Substitutions in a minibinder against a DUF5063 domain-containing protein

The target is a DUF5063 domain-containing protein from Gammaproteobacteria.

Target sequence: MTAQFENLREIASEYCHIIESVGEDRSDWLKKVFKVLPQLHAAIAVMLEQDSAGGHPVEANLELRFSLFTKLHQLLGEKDAYWMEYDLGHEECRSGSLADDLTDIYCELKQGLMMLEEEESNADGILRNWRAGYRIHWGQHLVDAERHLYDLSTRGRI

Starting binder sequence: MKLKQLIKKVMEFVPDRDHHLGRAAIIKLLDGDEDGNLEFAVEENVLTPEQAEEVLEFYRELKQ

Predicted starting complex, target first:
């Protein structure tokens, strides 16, 4: 595999491990997320291609997503929700959730990591799926999470 | 087991971008008292009153 893919894989694995370890005593998990997400973004950005359009096999694990969302939602409390201005005229605002963002990023990345564990030759397909998913799903969650974490950091709440 | 069907039922009514609100509504429903309610979801326009009633009927069947 390329050095770029191995770097992406390592960072994705680090992110998933942080998420899997939330709620442990003495864990500074939110600070770790704050630091790893920009690294994840940089790692995927250097591997994006214009011709990687197309659907990816999105696996809807409704119970896993709900369970993880619920855990993160409860741990985050007041830090979870944020507002985004959707219309410059202030006619429409959209709510967002850091728990939702982190859950969706986790599910996309973890699926690929599990497939690599099963068979290393899956790597090309997994990268293709991660690139496609970044463009249509978890990339927006990544940007939203980074923005909200920045807001929390500047207010001293991380 | 039946939690998966409850989640699917609610998410069928909720656009992808509002799924976090749908999940929050499910959490409130599961944490409710013996009558359960979806007032939050209706007040936040996550579900219509008709959709909320349909979800509540399904939920009551799950409790049996």
């Amino acid at each position: 595999m390329t050095a770029q893919f191995e770097n992406l894989r390592e960072i994705a694995s680090e992110y998933c491990h942080i998420i899997e370890s939330v709620g442990e005593d003495r864990s500074d998990w939110l600070k770790k997320v704050f630091k790893v997400l920009p690294q994840l973004h940089a790692a995927i950005a250097v591997m994006l291609e214009q011709d990687s359009a197309g659907g990816h096999p999105v696996e809807a694990n409704l119970e896993l997503r709900f369970s993880l969302f619920t855990k993160l939602h409860q741990l985050l409390g007041e830090k979870d929700a944020y507002w985004m201005e959707y219309d410059l005229g202030h006619e429409e605002c959209r709510s967002g959730s850091l728990a939702d963002d982190l859950t969706d990023i986790y599910c996309e990345l973890k699926q690929g990591l599990m497939m690599l564990e099963e068979e290393e030759s899956n790597a090309d397909g997994i990268l293709r799926n991660w690139r496609a998913g970044y463009r249509i799903h978890w990339g927006q969650h990544l940007v939203d999470a980074e923005r909200h974490l920045y807001d929390l950091s500047t207010r001293g709440r991380i | 087991m039946k939690l998966k069907q409850l989640i699917k039922k609610v998410m069928e009514f909720v656009p992808d971008r509002d799924h976090h609100l749908g999940r929050a509504a499910i959490i409130k429903l599961l944490d409710g008292d013996e009558d359960g309610n979806l007032e939050f979801a209706v007040e936040e326009n996550v579900l219509t009153p008709e959709q909320a009633e349909e979800v509540l009927e399904f939920y009551r069947e799950l409790k049996q």

All structures and outcomes here come from computation, and none has been measured in an experiment.

Variant 1 makes K8Y, R17W and I26Y in the starting binder, the first incumbent. Lys8 in helix 1 grazes the target's Leu62, loop residue Arg17 lies against the like-charged target Arg94, and Ile26 in helix 2 meets target Phe66. Does the variant bind more or less avidly?

Result: Far less avidly, the prediction suggests, and the incumbent stays. No reliable binding position emerges. Three new aromatic rings may be too bulky, but none can be singled out.

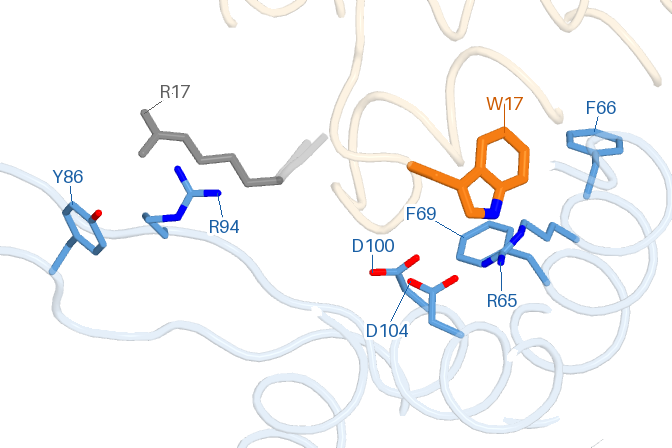
R17W laid onto the earlier design's pose, with the old side chain gray, the new one orange and target residues, including Tyr86 and Arg94, blue. The close-ups each come from a single predicted structure, whose polar contacts are dashed; some don't hold up in repeat predictions, and the text doesn't count them.

Variant 2 combines D18K, H20I and I27E. The binder's loop residue Asp18 forms a salt bridge with target Arg94. In helix 2, His20 hydrogen-bonds to target Ser95 and rests against Phe69, Gly96, Ser97 and Asp100, while binder Ile27 covers target Phe66, Phe69 and Thr70. Does this variant have better affinity than the incumbent?

Result: No, far poorer predicted affinity, with no dependable pose. Reversing a paired charge, removing hydrogen bonds and putting a carboxylate against aromatic rings could each contribute.

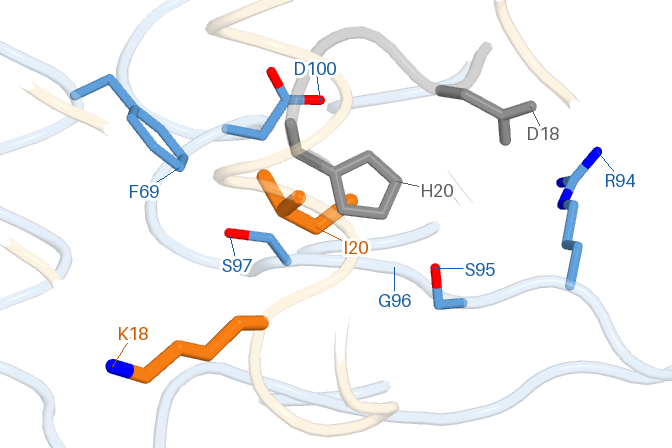
H20I and D18K near target Arg94, Ser95 and Asp100.

Variant 3 carries I7L, D18P and I27T. The binder's Ile7, in helix 1, touches target Leu62 and Phe66; Asp18 supplies the salt bridge, and Ile27 spans target Phe66, Phe69 and Thr70. Is this an upgrade for binding?

Result: No, it is a large predicted downgrade, and the binder cannot be placed with confidence. Threonine offers less nonpolar surface and proline restricts the loop, though their effects are not separated here.

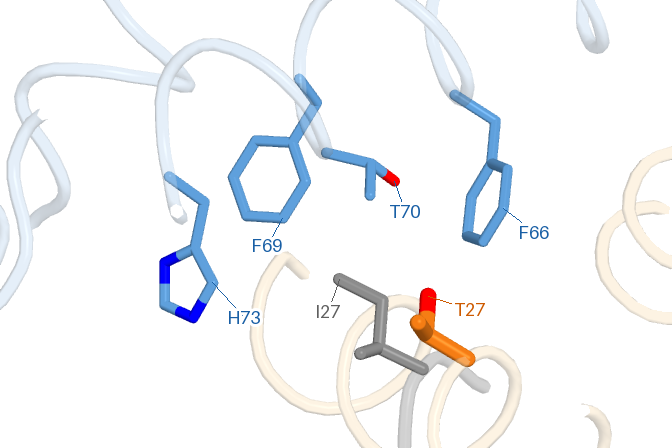
I27T laid onto the earlier design's pose, beside target Phe66, Phe69 and Thr70.

Variant 4 introduces I7W, R17F and H20M. These replace the binder's isoleucine against target Leu62 and Phe66, its arginine beside target Arg94 and its histidine bonded to target Ser95. Do they help or hurt?

Result: They hurt predicted binding badly, leaving no trustworthy pose. Methionine cannot reproduce the histidine's hydrogen bonds, and tryptophan may crowd helix 1 away from the target.

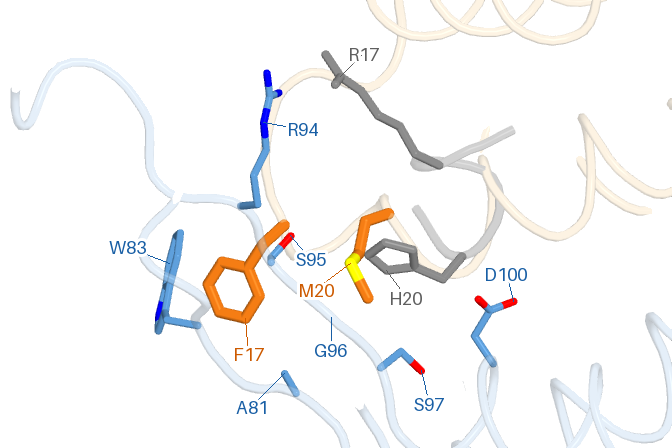
H20M and R17F with target Trp83, Arg94, Ser95 and Asp100.

Variant 5 makes M1Q, R17E and D18E. Met1, at the binder's tip, brushes target Glu63, while Arg17 and Asp18 both meet target Arg94. Would you expect these substitutions to loosen the binder's hold?

Result: Yes, the modelled hold loosens greatly. Glutamates might seem well suited to a nearby arginine, but the pose is too uncertain for contacts to explain the loss.

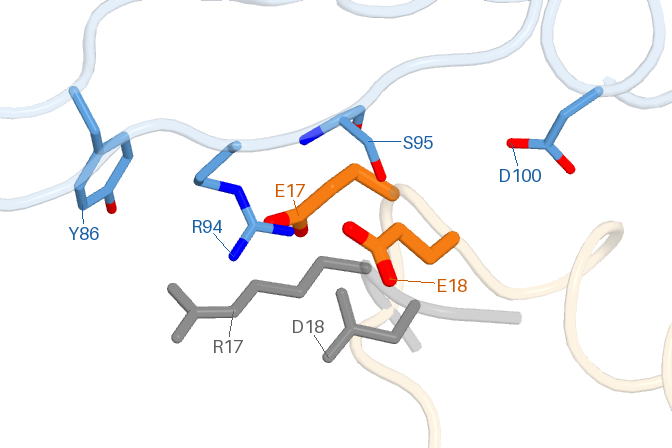
R17E and D18E laid onto the earlier design's pose, near target Tyr86 and Arg94.

Variant 6 combines L3V, I7L and R17W. The binder's Leu3 and Ile7 both reach target Phe66 from helix 1, the latter also touching Leu62, and binder Arg17 adjoins target Arg94. Is binding now more or less avid?

Result: Much less avid by prediction, with no settled placement. R17W also appears in variant 1, which casts suspicion on it, but other substitutions accompany it both times.

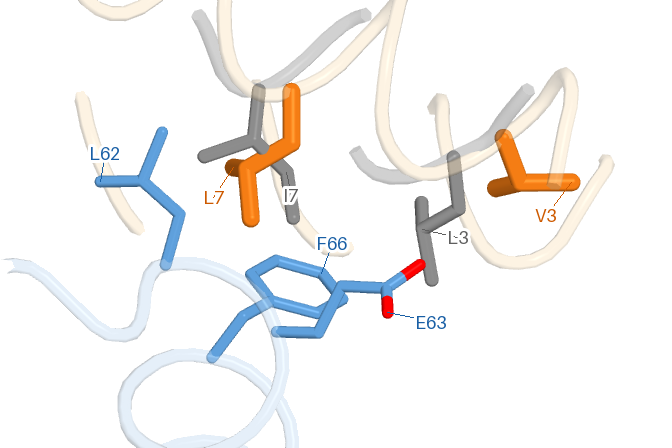
I7L and L3V laid onto the earlier design's pose, with target Leu62, Glu63 and Phe66.

Variant 7 carries K4Q, H20F and R23K. In the binder, Lys4 of helix 1 lies against target Glu63, and His20 bonds to target Ser95. Arg23 of helix 2 crosses target Phe66 and Phe69 and forms a salt bridge with Asp100. Does affinity improve on the incumbent's?

Result: No, computed affinity is far poorer, and no convincing complex forms. Phenylalanine lacks histidine's hydrogen-bonding nitrogens, one plausible cause among the three changes. The starting design remains the incumbent.

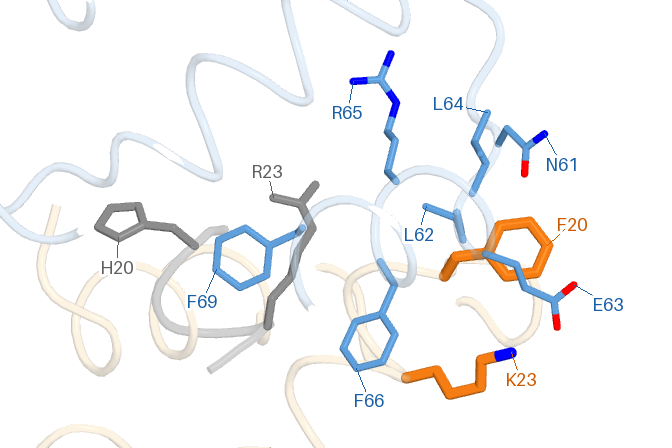
H20F and R23K laid onto the earlier design's pose, with target Arg65, Phe66 and Phe69.

Variant 8 makes the single substitution A24M. The binder's Ala24, in helix 2, only just reaches target Phe69. Is methionine an upgrade?

Result: Yes, it is a predicted upgrade, and this variant becomes the incumbent. Met24 settles against target Phe69 and His73. Its long, flexible, nonpolar side chain probably fills space that alanine's methyl group leaves open.

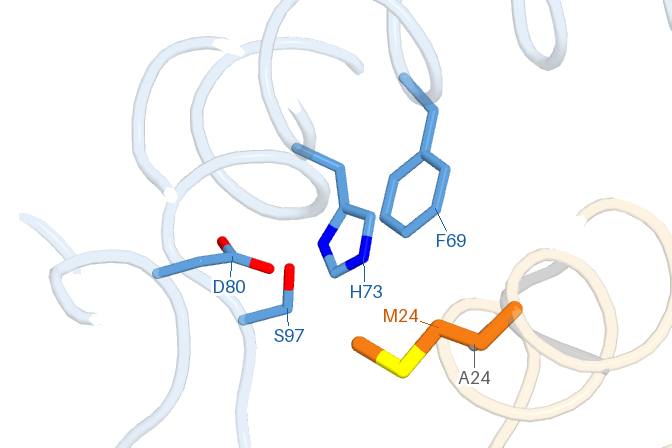
A24M beside target Phe69 and His73.

Variant 9 applies I26V to the new incumbent, whose Ile26 rests on target Phe66. Does the substitution help or hurt?

Result: It hurts predicted binding, so isoleucine stays. Valine still meets Phe66, but a contact that the incumbent's Ile7 makes with target Glu63 disappears. Losing a methyl group may loosen the packing and alter how the helices sit.

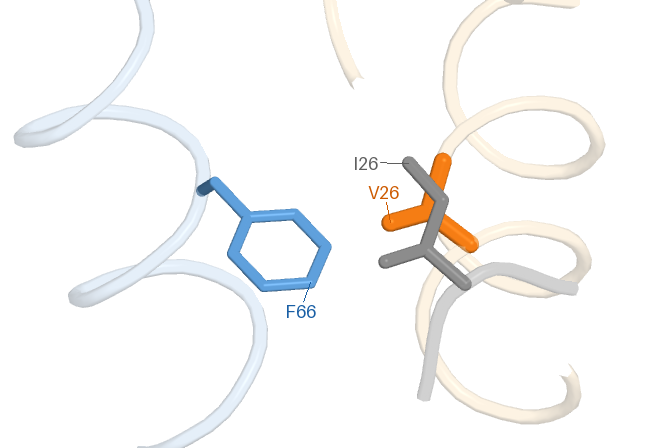
I26V beside target Phe66.

Variant 10 makes R23Y, replacing the binder arginine that lies across target Phe66 and Phe69 and pairs with Asp100. Would you expect the hold to loosen?

Result: No, the predicted hold tightens, and R23Y joins A24M in the incumbent. Tyr23 keeps both phenylalanine contacts and gives up the salt bridge. Packing among aromatic rings is apparently worth more here than the charge pair.

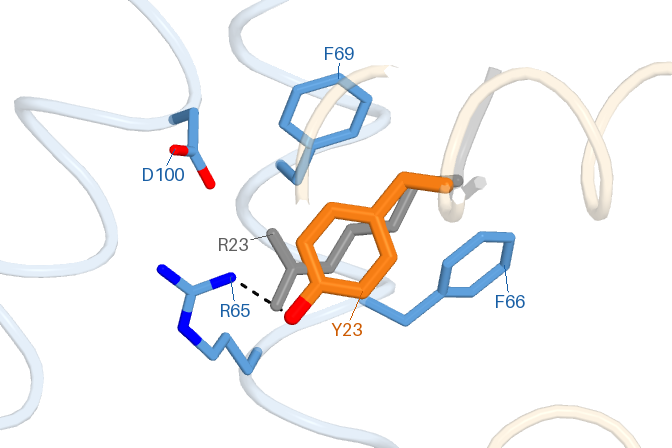
R23Y among target Arg65, Phe66, Phe69 and Asp100.

Variant 11 makes H20Y. The binder's His20 hydrogen-bonds to the backbone and side chain of target Ser95 and touches Phe69, Gly96, Ser97 and Asp100. Does the tyrosine version bind more or less avidly?

Result: Less avidly, according to the prediction, and histidine stays. Tyr20 retains those interactions and adds a hydrogen bond to the backbone of target Gly96, so the contacts do not explain the loss. The smaller ring may simply fit better.

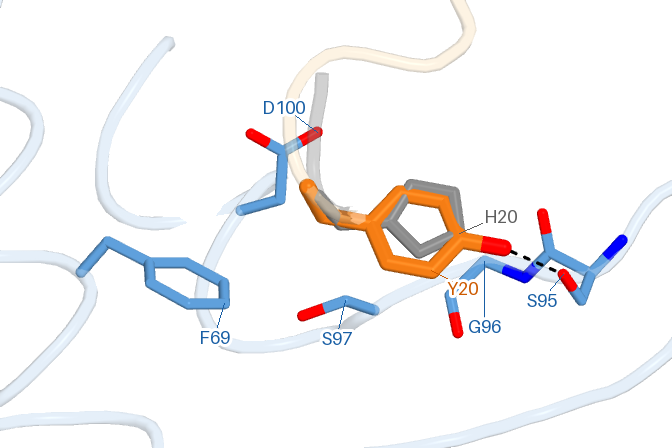
H20Y with target Phe69, Ser95, Gly96, Ser97 and Asp100.

Variant 12 combines L3M, H20L and Y23M. The binder's Leu3 touches target Phe66, His20 bonds to target Ser95, and Tyr23 meets target Phe66 and Phe69. Do these substitutions give better affinity than the incumbent has?

Result: No, predicted affinity is far poorer, and the pose becomes uncertain. Losing both the histidine's hydrogen bonds and the tyrosine's ring is a likely reason, although the blame cannot be apportioned.

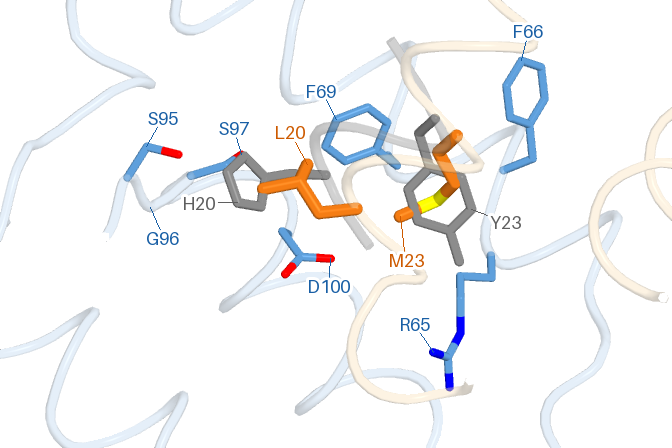
H20L and Y23M with target Phe66, Phe69, Ser95 and Asp100.

Variant 13 makes M24S, where the binder's methionine contacts target Phe69 and His73. Is serine an upgrade over the incumbent?

Result: No, it is a computed downgrade, and Met24 is kept. Ser24 only skims Phe69 and no longer reaches His73. It resembles the original alanine, supporting the idea that this position benefits from nonpolar reach.

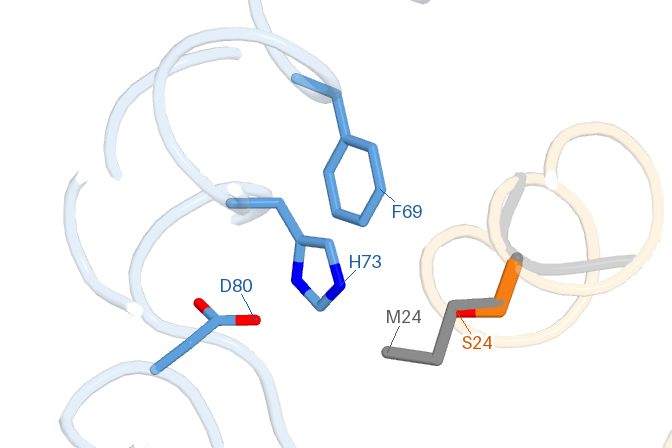
M24S near target Phe69, His73 and Asp80.

Variant 14 makes L21Y in helix 2, where the binder's Leu21 has only marginal contact with target Ser95. Does this help or hurt?

Result: It hurts modelled binding, and Leu21 stays. Tyr21 remains just as peripheral. Elsewhere, binder Asp16 gains a hydrogen bond to target His137, Arg17 meets target Gln140, and Asp18 regains a salt bridge to target Arg94 that the incumbent lacks. These gains leave the decline unexplained.

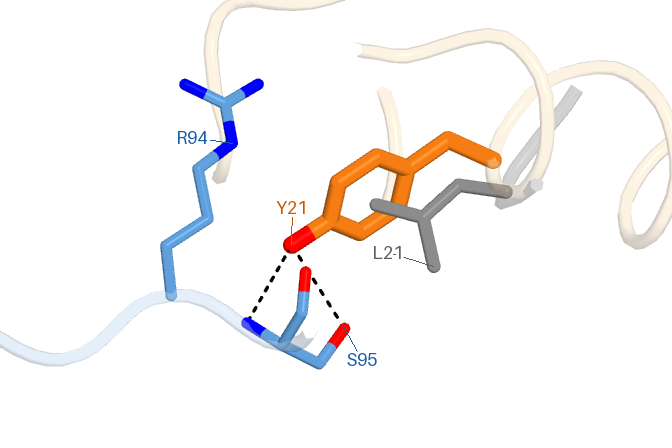
L21Y near target Arg94 and Ser95.

Variant 15 carries I7L, Y23W and I27M. In the incumbent, Ile7 touches target Leu62, Glu63 and Phe66. Binder Tyr23 and Ile27 both meet target Phe66 and Phe69, with the isoleucine also reaching Thr70. Would you expect a looser hold?

Result: No, the predicted hold is tighter, and all three substitutions enter the incumbent. Leu7 keeps the same partners. Trp23 retains both phenylalanines, adds target Arg65 and hydrogen-bonds to Asp100, while Met27 extends the old contacts to target His73. Binder His20 loses touch with target Phe69. Tryptophan plausibly unites aromatic packing with a polar link to arginine's former partner, but no single substitution can take the credit.

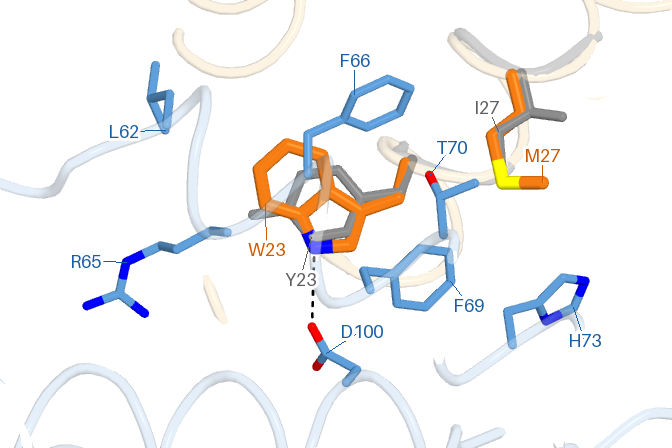
Y23W and I27M with target Arg65, Phe66, Phe69, His73 and Asp100.

Variant 16 makes L30Y. The binder's Leu30, farther along helix 2, leans on target Phe66. Does the binder now bind more or less avidly?

Result: Far less avidly in the prediction, so leucine stays. Tyr30 makes no consistent contact with the target. Its longer, rigid side chain probably cannot occupy leucine's place beside Phe66.

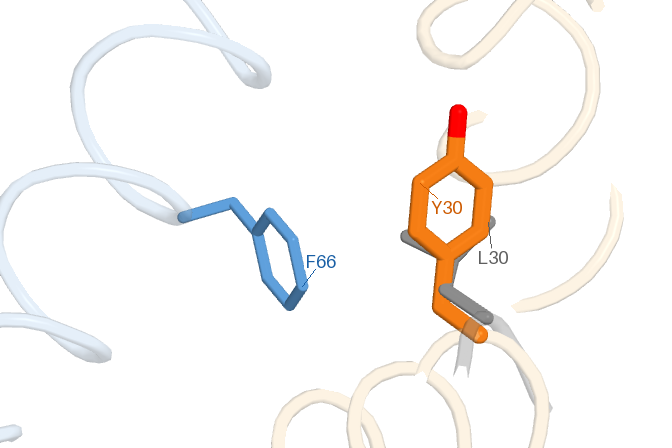
L30Y with target Phe66.

Variant 17 combines L7F, D16E and R17G. The binder's Leu7 meets target Leu62, Glu63 and Phe66; in the binder's loop, Asp16 grazes target His137 and Arg17 lies along target Arg94. Is affinity better than the incumbent's?

Result: No, it is predicted to be far poorer, with no credible pose, and the incumbent stands. Phenylalanine may crowd helix 1, while glycine removes a contacting side chain and may make the loop too mobile.

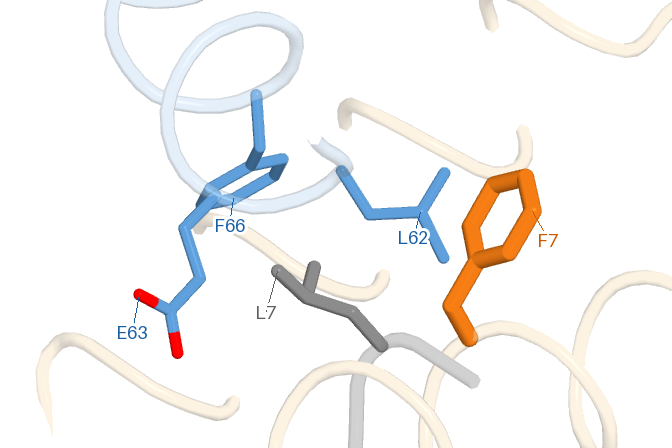
L7F beside target Leu62, Glu63 and Phe66.

Variant 18 makes M24W. In the current incumbent, Met24 rests against target Phe69. Is tryptophan an upgrade?

Result: No, it is a large predicted downgrade, and methionine stays. Trp24 touches target Phe69, His73 and Ala81, so lost contact is not the explanation. With alanine and serine also inferior, the site seems to favor reach and flexibility over rigid bulk.

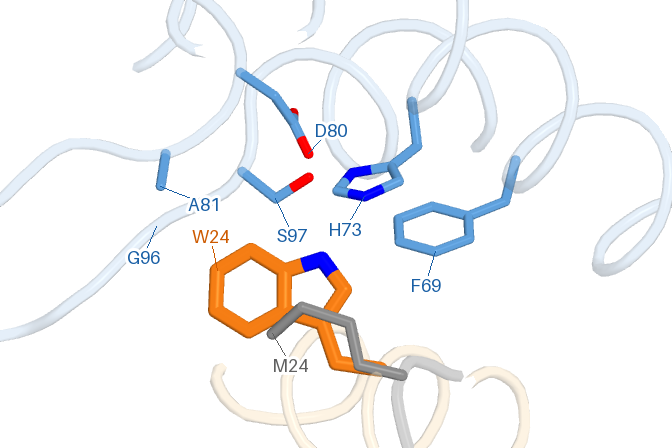
M24W among target Phe69, His73 and Ala81.

Variant 19 makes I26Y by itself, replacing the binder isoleucine next to target Phe66. Does it help or hurt?

Result: It greatly hurts predicted binding and is not kept. Tyr26 still meets Phe66, but binder Leu3 loses its contact with that ring, and binder Met11 now touches target Leu62. The larger side chain may displace helix 1. Since valine also falls short, isoleucine seems close to the size this space accepts.

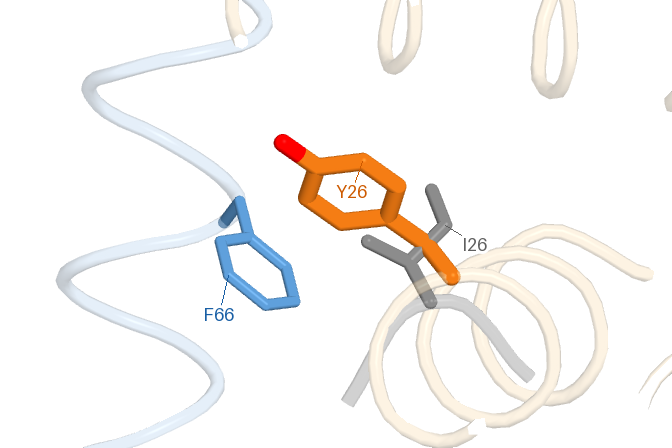
I26Y beside target Phe66.

The best design overall is variant 15, which carries I7L, R23W, A24M and I27M relative to the start. It is predicted to bind far better than the starting design, with a confidently modelled interface.

Final binder sequence: MKLKQLLKKVMEFVPDRDHHLGWMAIMKLLDGDEDGNLEFAVEENVLTPEQAEEVLEFYRELKQ

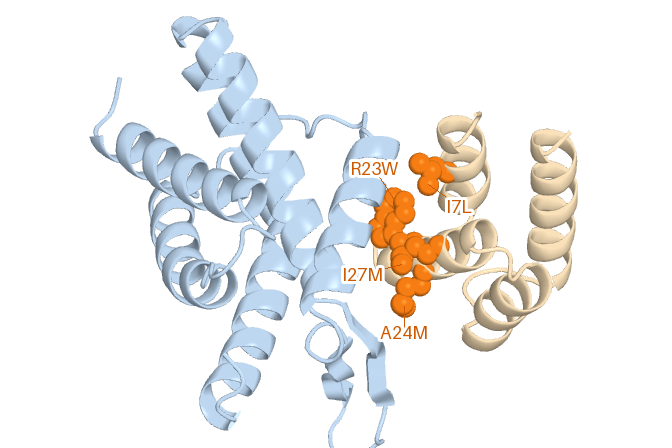
The whole final complex, with the target pale blue, the binder pale orange and the side chains that differ from the start as orange spheres.

The predictions favor a binder that surrounds the target's helical Phe66 and Phe69 with closely fitted nonpolar side chains. Binder Leu3, Leu7, Ile26 and Leu30 gather around Phe66, Met24 covers Phe69, and Trp23 and Met27 span both. Position 23 favors an aromatic ring over arginine, and position 24 favors flexible methionine. Leu7, Trp23 and Met27 are supported only as a group.

Beside this patch, the predictions favor histidine at binder position 20, hydrogen-bonded to Ser95 in the target's strand. Binder Lys4 and Arg17 also meet the target, at Glu63 and Arg94, and variants that change them fare poorly, although neither is tested alone. The starting salt bridges appear dispensable. The changes to avoid are replacing His20, shrinking positions 24 or 26, and placing large aromatic rings at 21, 24, 26 or 30, even where they add contacts.